# Side-chain choices in a minibinder for methionine sulfoxide reductase

A phenylalanine, flanked along its strand by two arginines, marks the site on the target, a peptide methionine sulfoxide reductase from Alphaproteobacteria.

Target sequence: MTKADELSAFLDILGKLPNGFVRGSYGGSAYGVTIDRSTGCTRLFARELGGRDIVSFNLYRTPVGEVHLRPCEMSSAKVIDFVRGFSADSAGAIPVAE

The 82-residue starting minibinder: SEEEKILRIARRVIRELKERYRVKKILIGRVLEDDGELVIQVIAYDQEDNNVGVSVEVPFELEEDEIVNKVVREVIEEFRRQ

Backbone model:
């Protein structure tokens, strides 16, 4: 799989994940994942439950359609691999104030 | 009920962060756990749109005030780390 194919799969999977709070698994470990979507920005924060691993990034989409992935103190490969390998089970969400 | 306690915690965390610490936007919620643990995750944005994420694991039986204070502290400490 090429890097362009990996990015395309990442974007497709990310776009299908539910907004809000979802539990799932990655690499045999459970993760709690929070996704906030707004105009031009998707924010993902994930934490290994009972562990120390963190996955955190912003994805920006410009008005002309350019996509800019901005991981938070981690590599692009890490966040791409996480999203591509994450399997969501169910969501528990508490509404938030805007 | 369990849901009512979680909603009260979320509202109190939101109020504290917005009123005392001038946080602009907050997404807060519960991640399901099997064994009596409560996992609260927060994404928060400051007035300059910098953002942080935290995950707080506590026993569900912990007093409501203690949970609120712990979550608020972790968010503020995460902003200070950035």
């Amino acid at each position: 799989m090429t890097k362009a194919d990996e990015l395309s799969a990442f974007l497709d999977i990310l776009g299908k994940l539910p907004n809000g709070f979802v539990r799932g698994s990655y690499g045999g470990s459970a993760y709690g994942v929070t996704i906030d979507r707004s105009t031009g920005c998707t924010r993902l924060f994930a934490r290994e439950l009972g562990g120390r691993d963190i996955v955190s990034f912003n994805l920006y989409r410009t008005p002309v359609g350019e996509v800019h992935l901005r991981p938070c103190e981690m590599s692009s490969a890490k966040v791409i691999d996480f999203v591509r390998g994450f399997s969501a089970d169910s969501a528990g969400a508490i509404p938030v104030a805007e | 009920s369990e849901e009512e306690k979680i909603l009260r915690i979320a509202r109190r965390v939101i109020r504290e962060l917005k009123e005392r610490y001038r946080v602009k936007k907050i997404l807060i919620g519960r991640v399901l756990e099997d064994d009596g643990e409560l996992v609260i995750q927060v994404i928060a944005y400051d007035q300059e749109d910098n953002n942080v994420g935290v995950s707080v694991e506590v026993p569900f039986e912990l007093e409501e005030d203690e949970i609120v204070n712990k979550v608020v502290r972790e968010v503020i400490e995460e902003f200070r780390r950035q």

Every structure and outcome here reflects a computed view of the interface, and none is a laboratory measurement. Each variant alters the best binder so far, called the incumbent, and is compared with it.

## 1. Leucine 27 to phenylalanine

Leu27, on the binder's first strand, rests against target Asp36 and Val96. The variant underperforms in silico. Phenylalanine keeps both partners, and polar contacts appear elsewhere, so the contacts do not explain the decline.

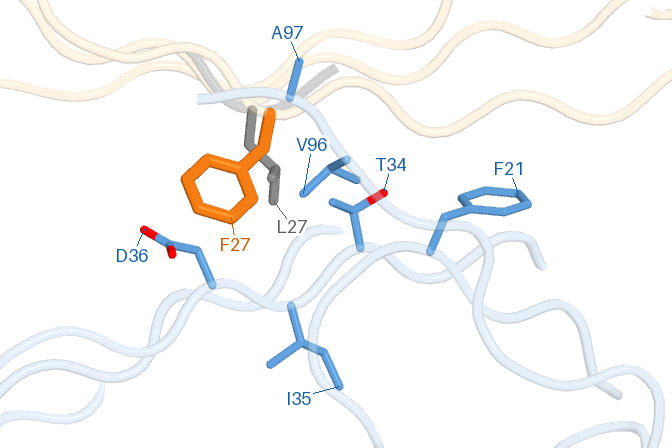
Leucine 27 (gray) to phenylalanine (orange), with target residues including Asp36 and Val96 in blue. The close-ups each come from a single predicted structure, whose polar contacts are dashed; only those that persist from model to model count as bonds in the text.

## 2. Arginine 30 to leucine and isoleucine 43 to methionine

Binder Arg30 grazes target Phe21, Ala93 and Ile94, while Ile43, on the second strand, meets target Thr34, Arg43 and Phe45. The pair greatly outperforms the start in silico and becomes the incumbent.

Leu30 has no stable contact, but Met43 keeps the old partners and adds target Leu44. The binder shifts, and its Gln41 gains a hydrogen bond to the backbone of target Phe45. Flexible methionine may fit the sheet better, although neither substitution is tested alone.

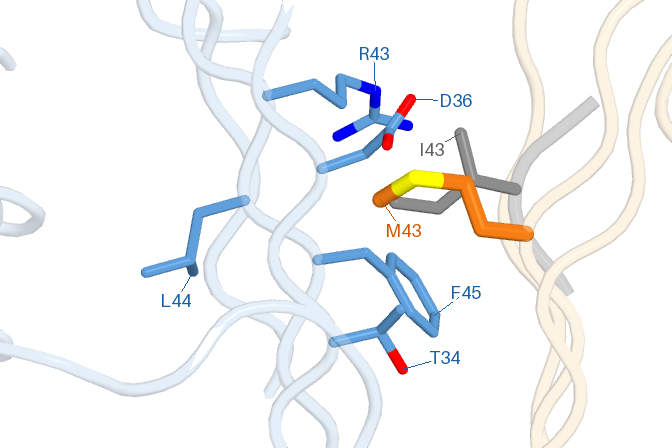
Isoleucine 43 to methionine, with target Thr34, Arg43, Leu44 and Phe45.

## 3. Glutamine 41 to serine

Gln41, on the binder's second strand, lies against target Phe21, Gly32 and Phe45, hydrogen bonding to Thr34 and the backbones of Gly32 and Phe45. Serine underperforms severely in silico. No reliable pose emerges, probably because serine is too short to bridge these partners.

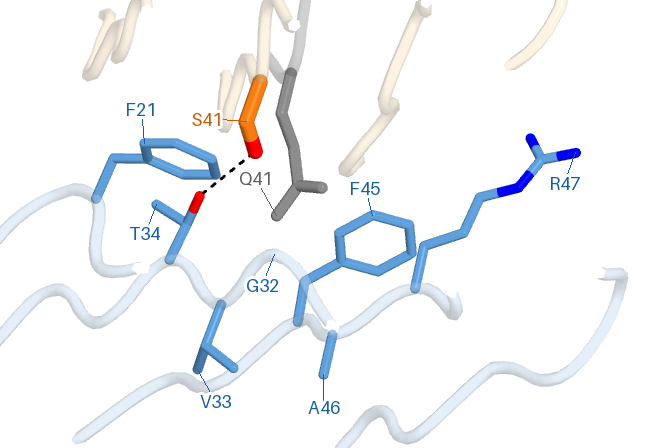
Glutamine 41 to serine, with target Phe21, Gly32, Thr34 and Phe45.

## 4. Isoleucine 26 to asparagine and glutamine 41 to aspartate

Binder Ile26, on the first strand, has no lasting target contact, whereas Gln41 holds its hydrogen bond network. In silico, the variant underperforms by a wide margin. Its placement is uncertain, which could reflect a broken network, a destabilized strand or both.

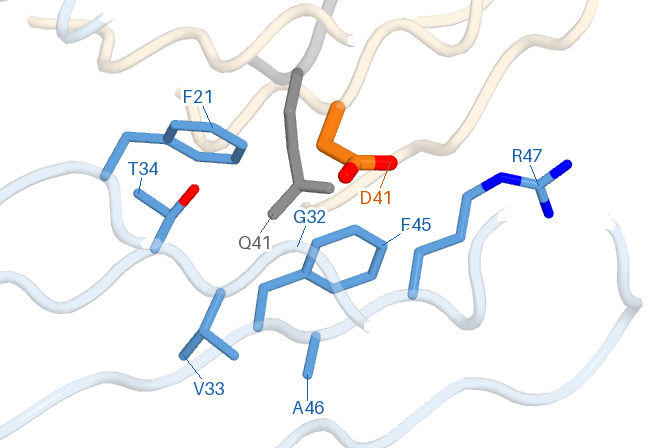
Glutamine 41 to aspartate, with target Gly32, Thr34 and Phe45.

## 5. Glutamine 41 to aspartate and valine 54 to phenylalanine

Binder Gln41 sits against target Phe45, which Val54 only brushes from the third strand. This combination heavily underperforms in silico. With no dependable pose, the effect of the added ring cannot be separated from that of the aspartate.

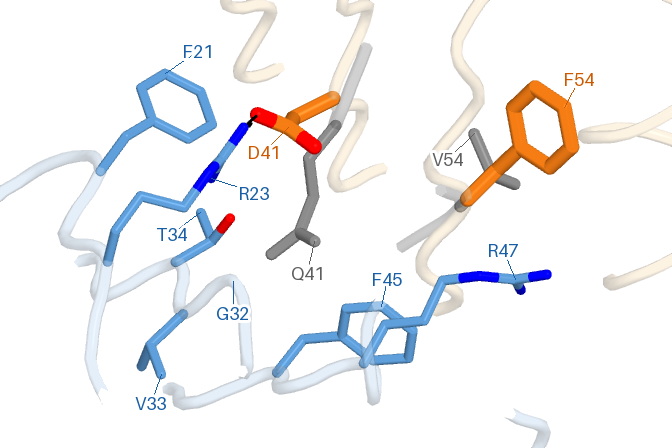
Glutamine 41 to aspartate and valine 54 to phenylalanine, with target Phe21, Thr34 and Phe45.

## 6. Tyrosine 45 to histidine and serine 55 to tyrosine

Binder Tyr45, on the second strand, touches and hydrogen bonds to target Asp36; Ser55, on the third, contacts target Arg47. The variant greatly underperforms in silico and cannot be placed reliably. Histidine may fall short of Asp36, or the new tyrosine may crowd Arg47.

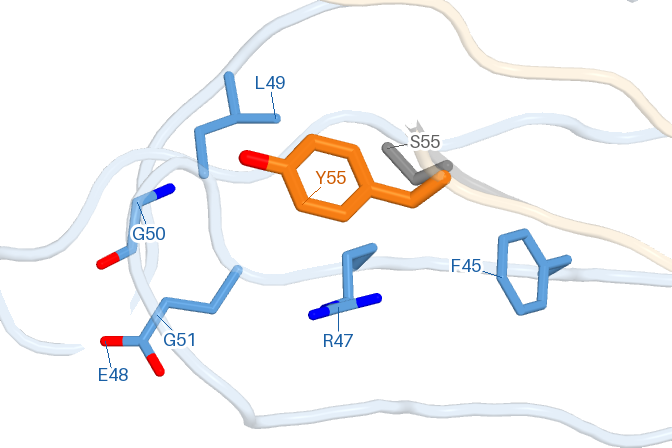
Serine 55 to tyrosine, overlaid on the earlier design's pose, with target Phe45 and Arg47.

## 7. Glutamate 57 to valine

Glu57, on the binder's third strand, leans on target Leu49 and hydrogen bonds to the backbone of Gly50. Valine underperforms in silico. It makes no persistent contact, and binder Gln41 loses its packing against target Gly32. This loop seems to suit a longer, polar side chain.

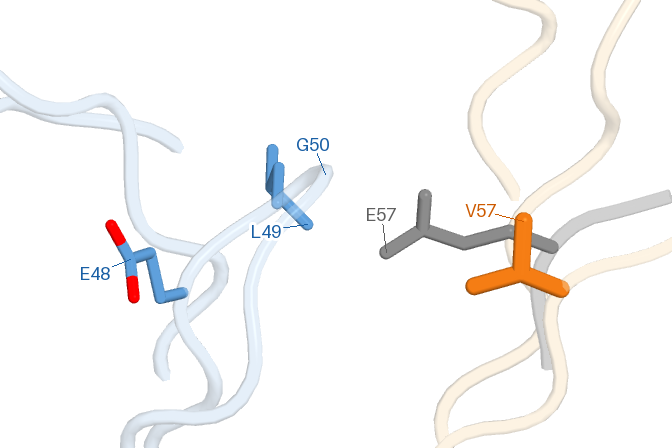
Glutamate 57 to valine, with target Glu48, Leu49 and Gly50.

## 8. Glutamate 3 to arginine

Glu3, early in the binder's first helix, has no regular partner on the target. Arginine outperforms it in silico and is carried forward.

Arg3 only skims target Ile94, but binder Ile14 now meets target Glu98, and binder Ile26 and Ile28 form backbone hydrogen bonds with target Glu98 and Val96, respectively. The benefit may be indirect, through better strand pairing with the target's tail.

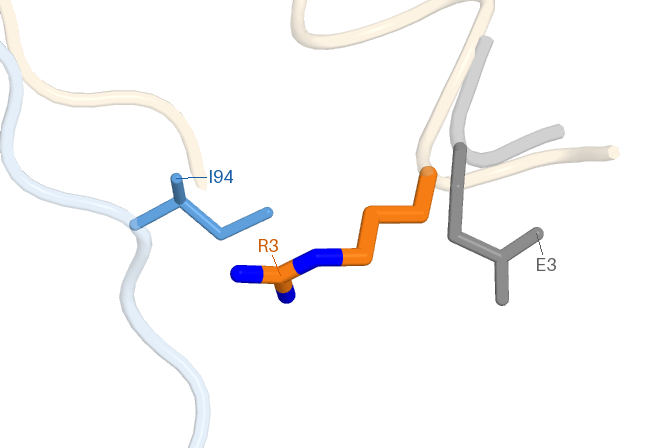
Glutamate 3 to arginine, with target Ile94.

## 9. Tyrosine 45 to glutamine

Binder Tyr45 hydrogen bonds to target Asp36 and lies against both Asp36 and Arg43. The substitution underperforms sharply in silico. Glutamine retains only a glancing contact with Arg43, suggesting that the ring supplies packing while positioning its hydroxyl.

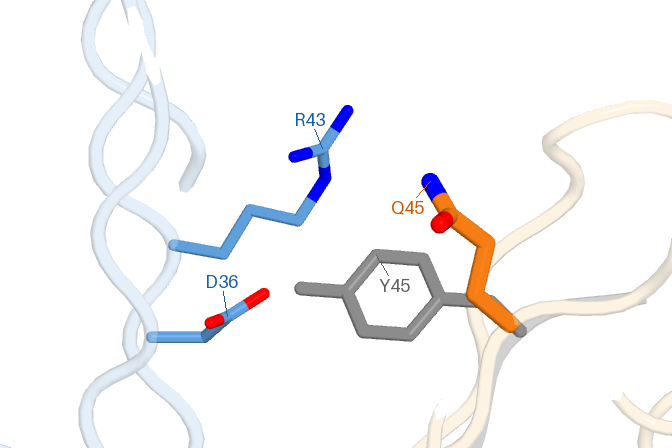
Tyrosine 45 to glutamine, with target Asp36 and Arg43.

## 10. Glutamate 33 to glutamine and methionine 43 to serine

Binder Glu33, on the first strand, grazes target Leu49, while Met43 covers target Thr34, Arg43, Leu44 and Phe45. Together the substitutions greatly underperform in silico, leaving no trustworthy pose. Losing methionine's nonpolar bulk is a plausible cause, but it is not isolated.

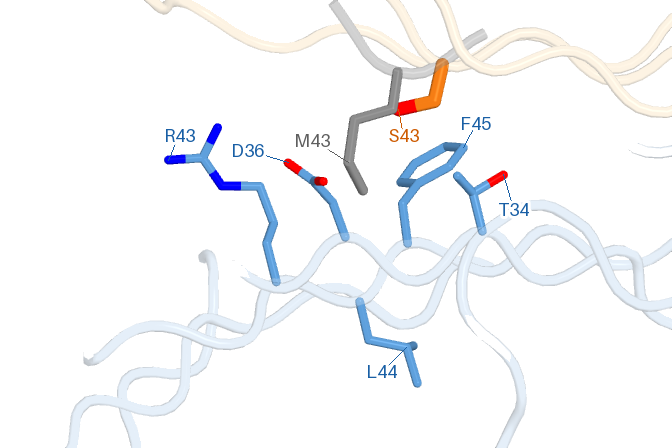
Methionine 43 to serine, with target Thr34, Arg43, Leu44 and Phe45.

## 11. Glutamine 41 to aspartate

Binder Gln41, which links target Gly32, Thr34 and Phe45, now changes to aspartate alone. The variant underperforms severely in silico, without a credible pose. Aspartate is shorter and lacks the amide's hydrogen bond donor, so this substitution could suffice to explain variants 4 and 5.

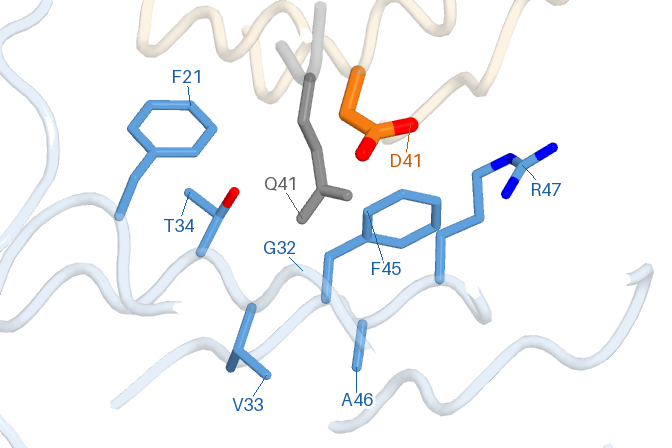
Glutamine 41 to aspartate, with target Phe21, Gly32, Thr34 and Phe45.

## 12. Leucine 27 to alanine and glutamate 57 to aspartate

Binder Leu27 contacts target Thr34 and Asp36, and Glu57 reaches target Leu49 and Gly50. Shortening both heavily underperforms in silico.

Ala27 instead meets target Val96, and Asp57 forms a salt bridge with target Arg47. Binder Gln41 loses its hydrogen bonds to target Thr34 and Phe45, which may outweigh the new contacts. Neither substitution can be blamed alone.

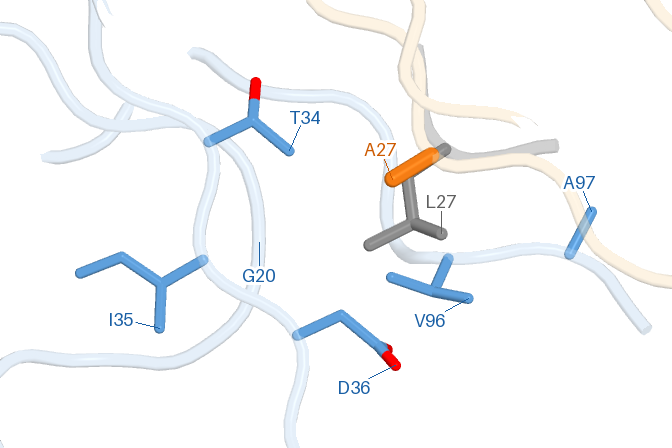
Leucine 27 to alanine, with target Thr34, Asp36 and Val96.

## 13. Aspartate 49 to tyrosine

Asp49, on the binder's third strand, makes only faint contact with target Arg43. In silico, tyrosine underperforms by a large margin, and no reliable pose results. So slight a contact does not explain this, although the negative charge may matter near arginine.

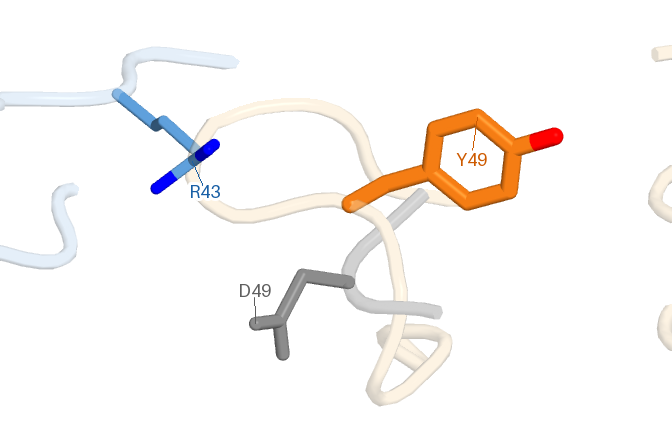
Aspartate 49 to tyrosine, overlaid on the earlier design's pose, with target Arg43.

## 14. Glycine 29 to leucine

Gly29, on the binder's first strand, lightly touches target Phe21 and Ile94. Leucine greatly underperforms in silico. The binder's position becomes uncertain, perhaps because a side chain here obstructs close approach.

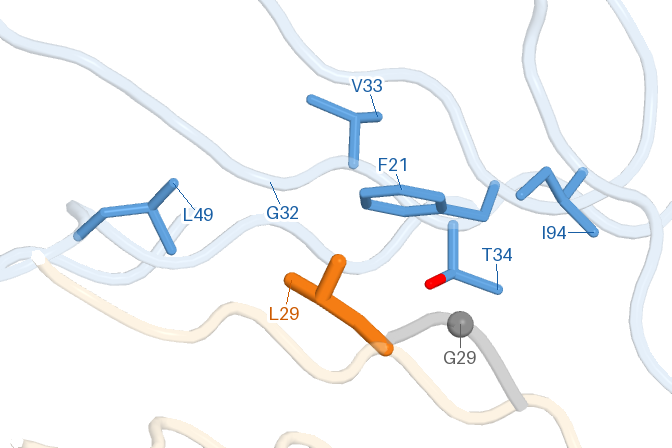
Glycine 29 to leucine, with target Phe21, Thr34 and Ile94.

## 15. Lysine 25 to leucine

Lys25, on the binder's first strand, forms a salt bridge with target Asp36. The variant underperforms in silico. Leucine merely brushes target Asp36 and Glu98, acidic neighbors that probably favor a positive charge.

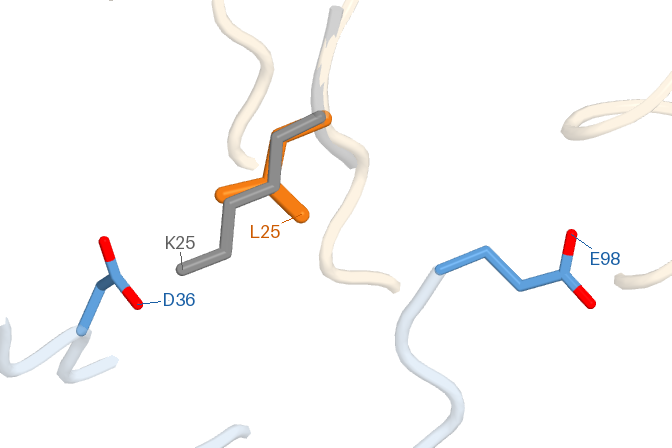
Lysine 25 to leucine, with target Asp36 and Glu98.

## 16. Glutamate 33 to tryptophan and glutamine 41 to tyrosine

Binder Glu33 skims target Leu49, while Gln41 bonds to target Gly32, Thr34 and Phe45. The aromatic pair underperforms sharply in silico.

Trp33 meets target Arg23, Asp89 and Ala93, and Tyr41 trades the glutamine's hydrogen bonds for one to the backbone of target Val22. The binder shifts and loses its backbone pairing with target Glu98. One or both rings may displace it from a better arrangement.

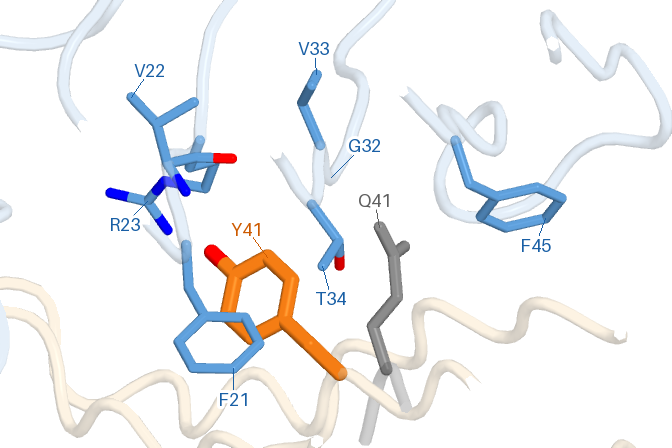
Glutamine 41 to tyrosine, with target Phe21, Val22, Gly32 and Val33.

## 17. Glycine 29 to tryptophan

Binder Gly29 sits just within reach of target Phe21 and Ile94. Tryptophan underperforms severely in silico. It contacts target Gly20, Phe21, Thr34 and Pro95, but binder Leu27, Gln41 and Glu57 each lose some packing. As with leucine, bulk appears to wedge the surfaces apart.

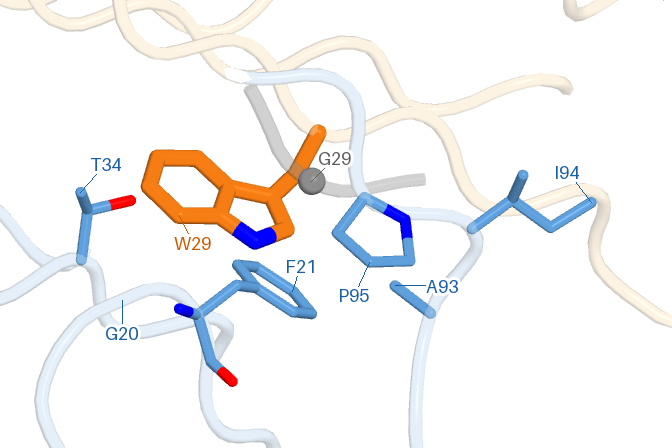
Glycine 29 to tryptophan, with target Gly20, Phe21, Thr34 and Pro95.

## 18. Isoleucine 6 to methionine

Ile6, in the binder's first helix, rests on target Ile94. Methionine outperforms it in silico, giving a new incumbent. Met6 keeps that partner, while binder Val31 gains target Arg23 and Ala93, and binder Ile28 loses packing against target Val96. An unbranched chain may let the tail settle differently.

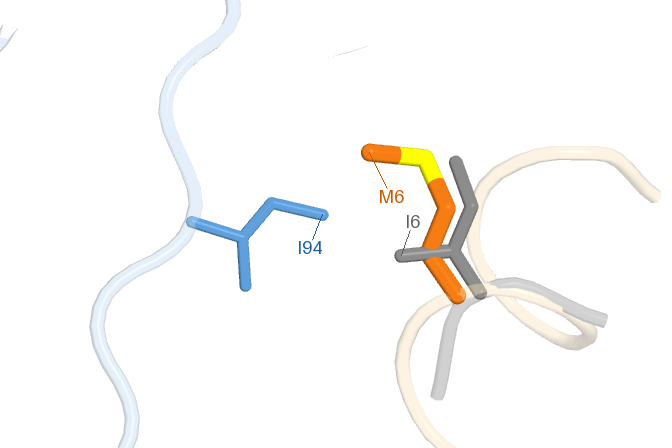
Isoleucine 6 to methionine, with target Ile94.

## 19. Glutamate 33 to aspartate

In this incumbent, binder Glu33 forms a salt bridge with target Arg23. The variant performs about equally in silico, and glutamate stays. Asp33 has no stable contact, while binder Ile28 regains its packing against target Val96, so the bridge seems dispensable or compensated.

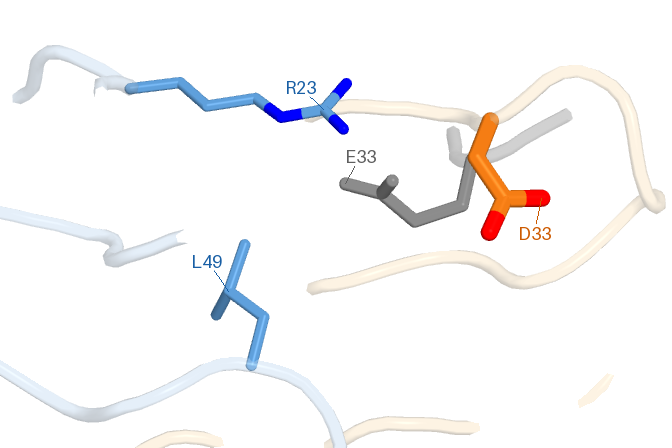
Glutamate 33 to aspartate, with target Arg23 and Leu49.

## What the target wants from a binder

The best design is variant 18, which far outperforms the start in silico and has a confidently predicted interface. It carries glutamate 3 to arginine, isoleucine 6 to methionine, arginine 30 to leucine and isoleucine 43 to methionine.

Final sequence: SEREKMLRIARRVIRELKERYRVKKILIGLVLEDDGELVIQVMAYDQEDNNVGVSVEVPFELEEDEIVNKVVREVIEEFRRQ

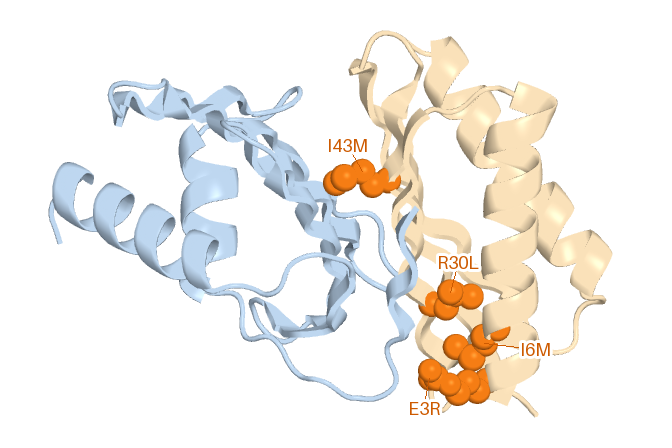
The final complex, with the target pale blue, the binder pale orange and side chains that differ from the start as orange spheres.

The predictions favor a binder sheet centered on three side chains: a long amide at 41 for target Gly32, Thr34 and Phe45, a flexible nonpolar residue at 43, and tyrosine at 45 for target Asp36 and Arg43. Around these, they favor a positive charge at 25, leucine at 27, aspartate at 49 and glutamate at 57. The target's tail is modelled pairing with the binder's first strand, with binder Arg3 and Met6 against target Ile94.

The predictions disfavor bulk at binder position 29, shorter replacements for Gln41, and large rings that gain local contacts while disturbing the rest of the interface.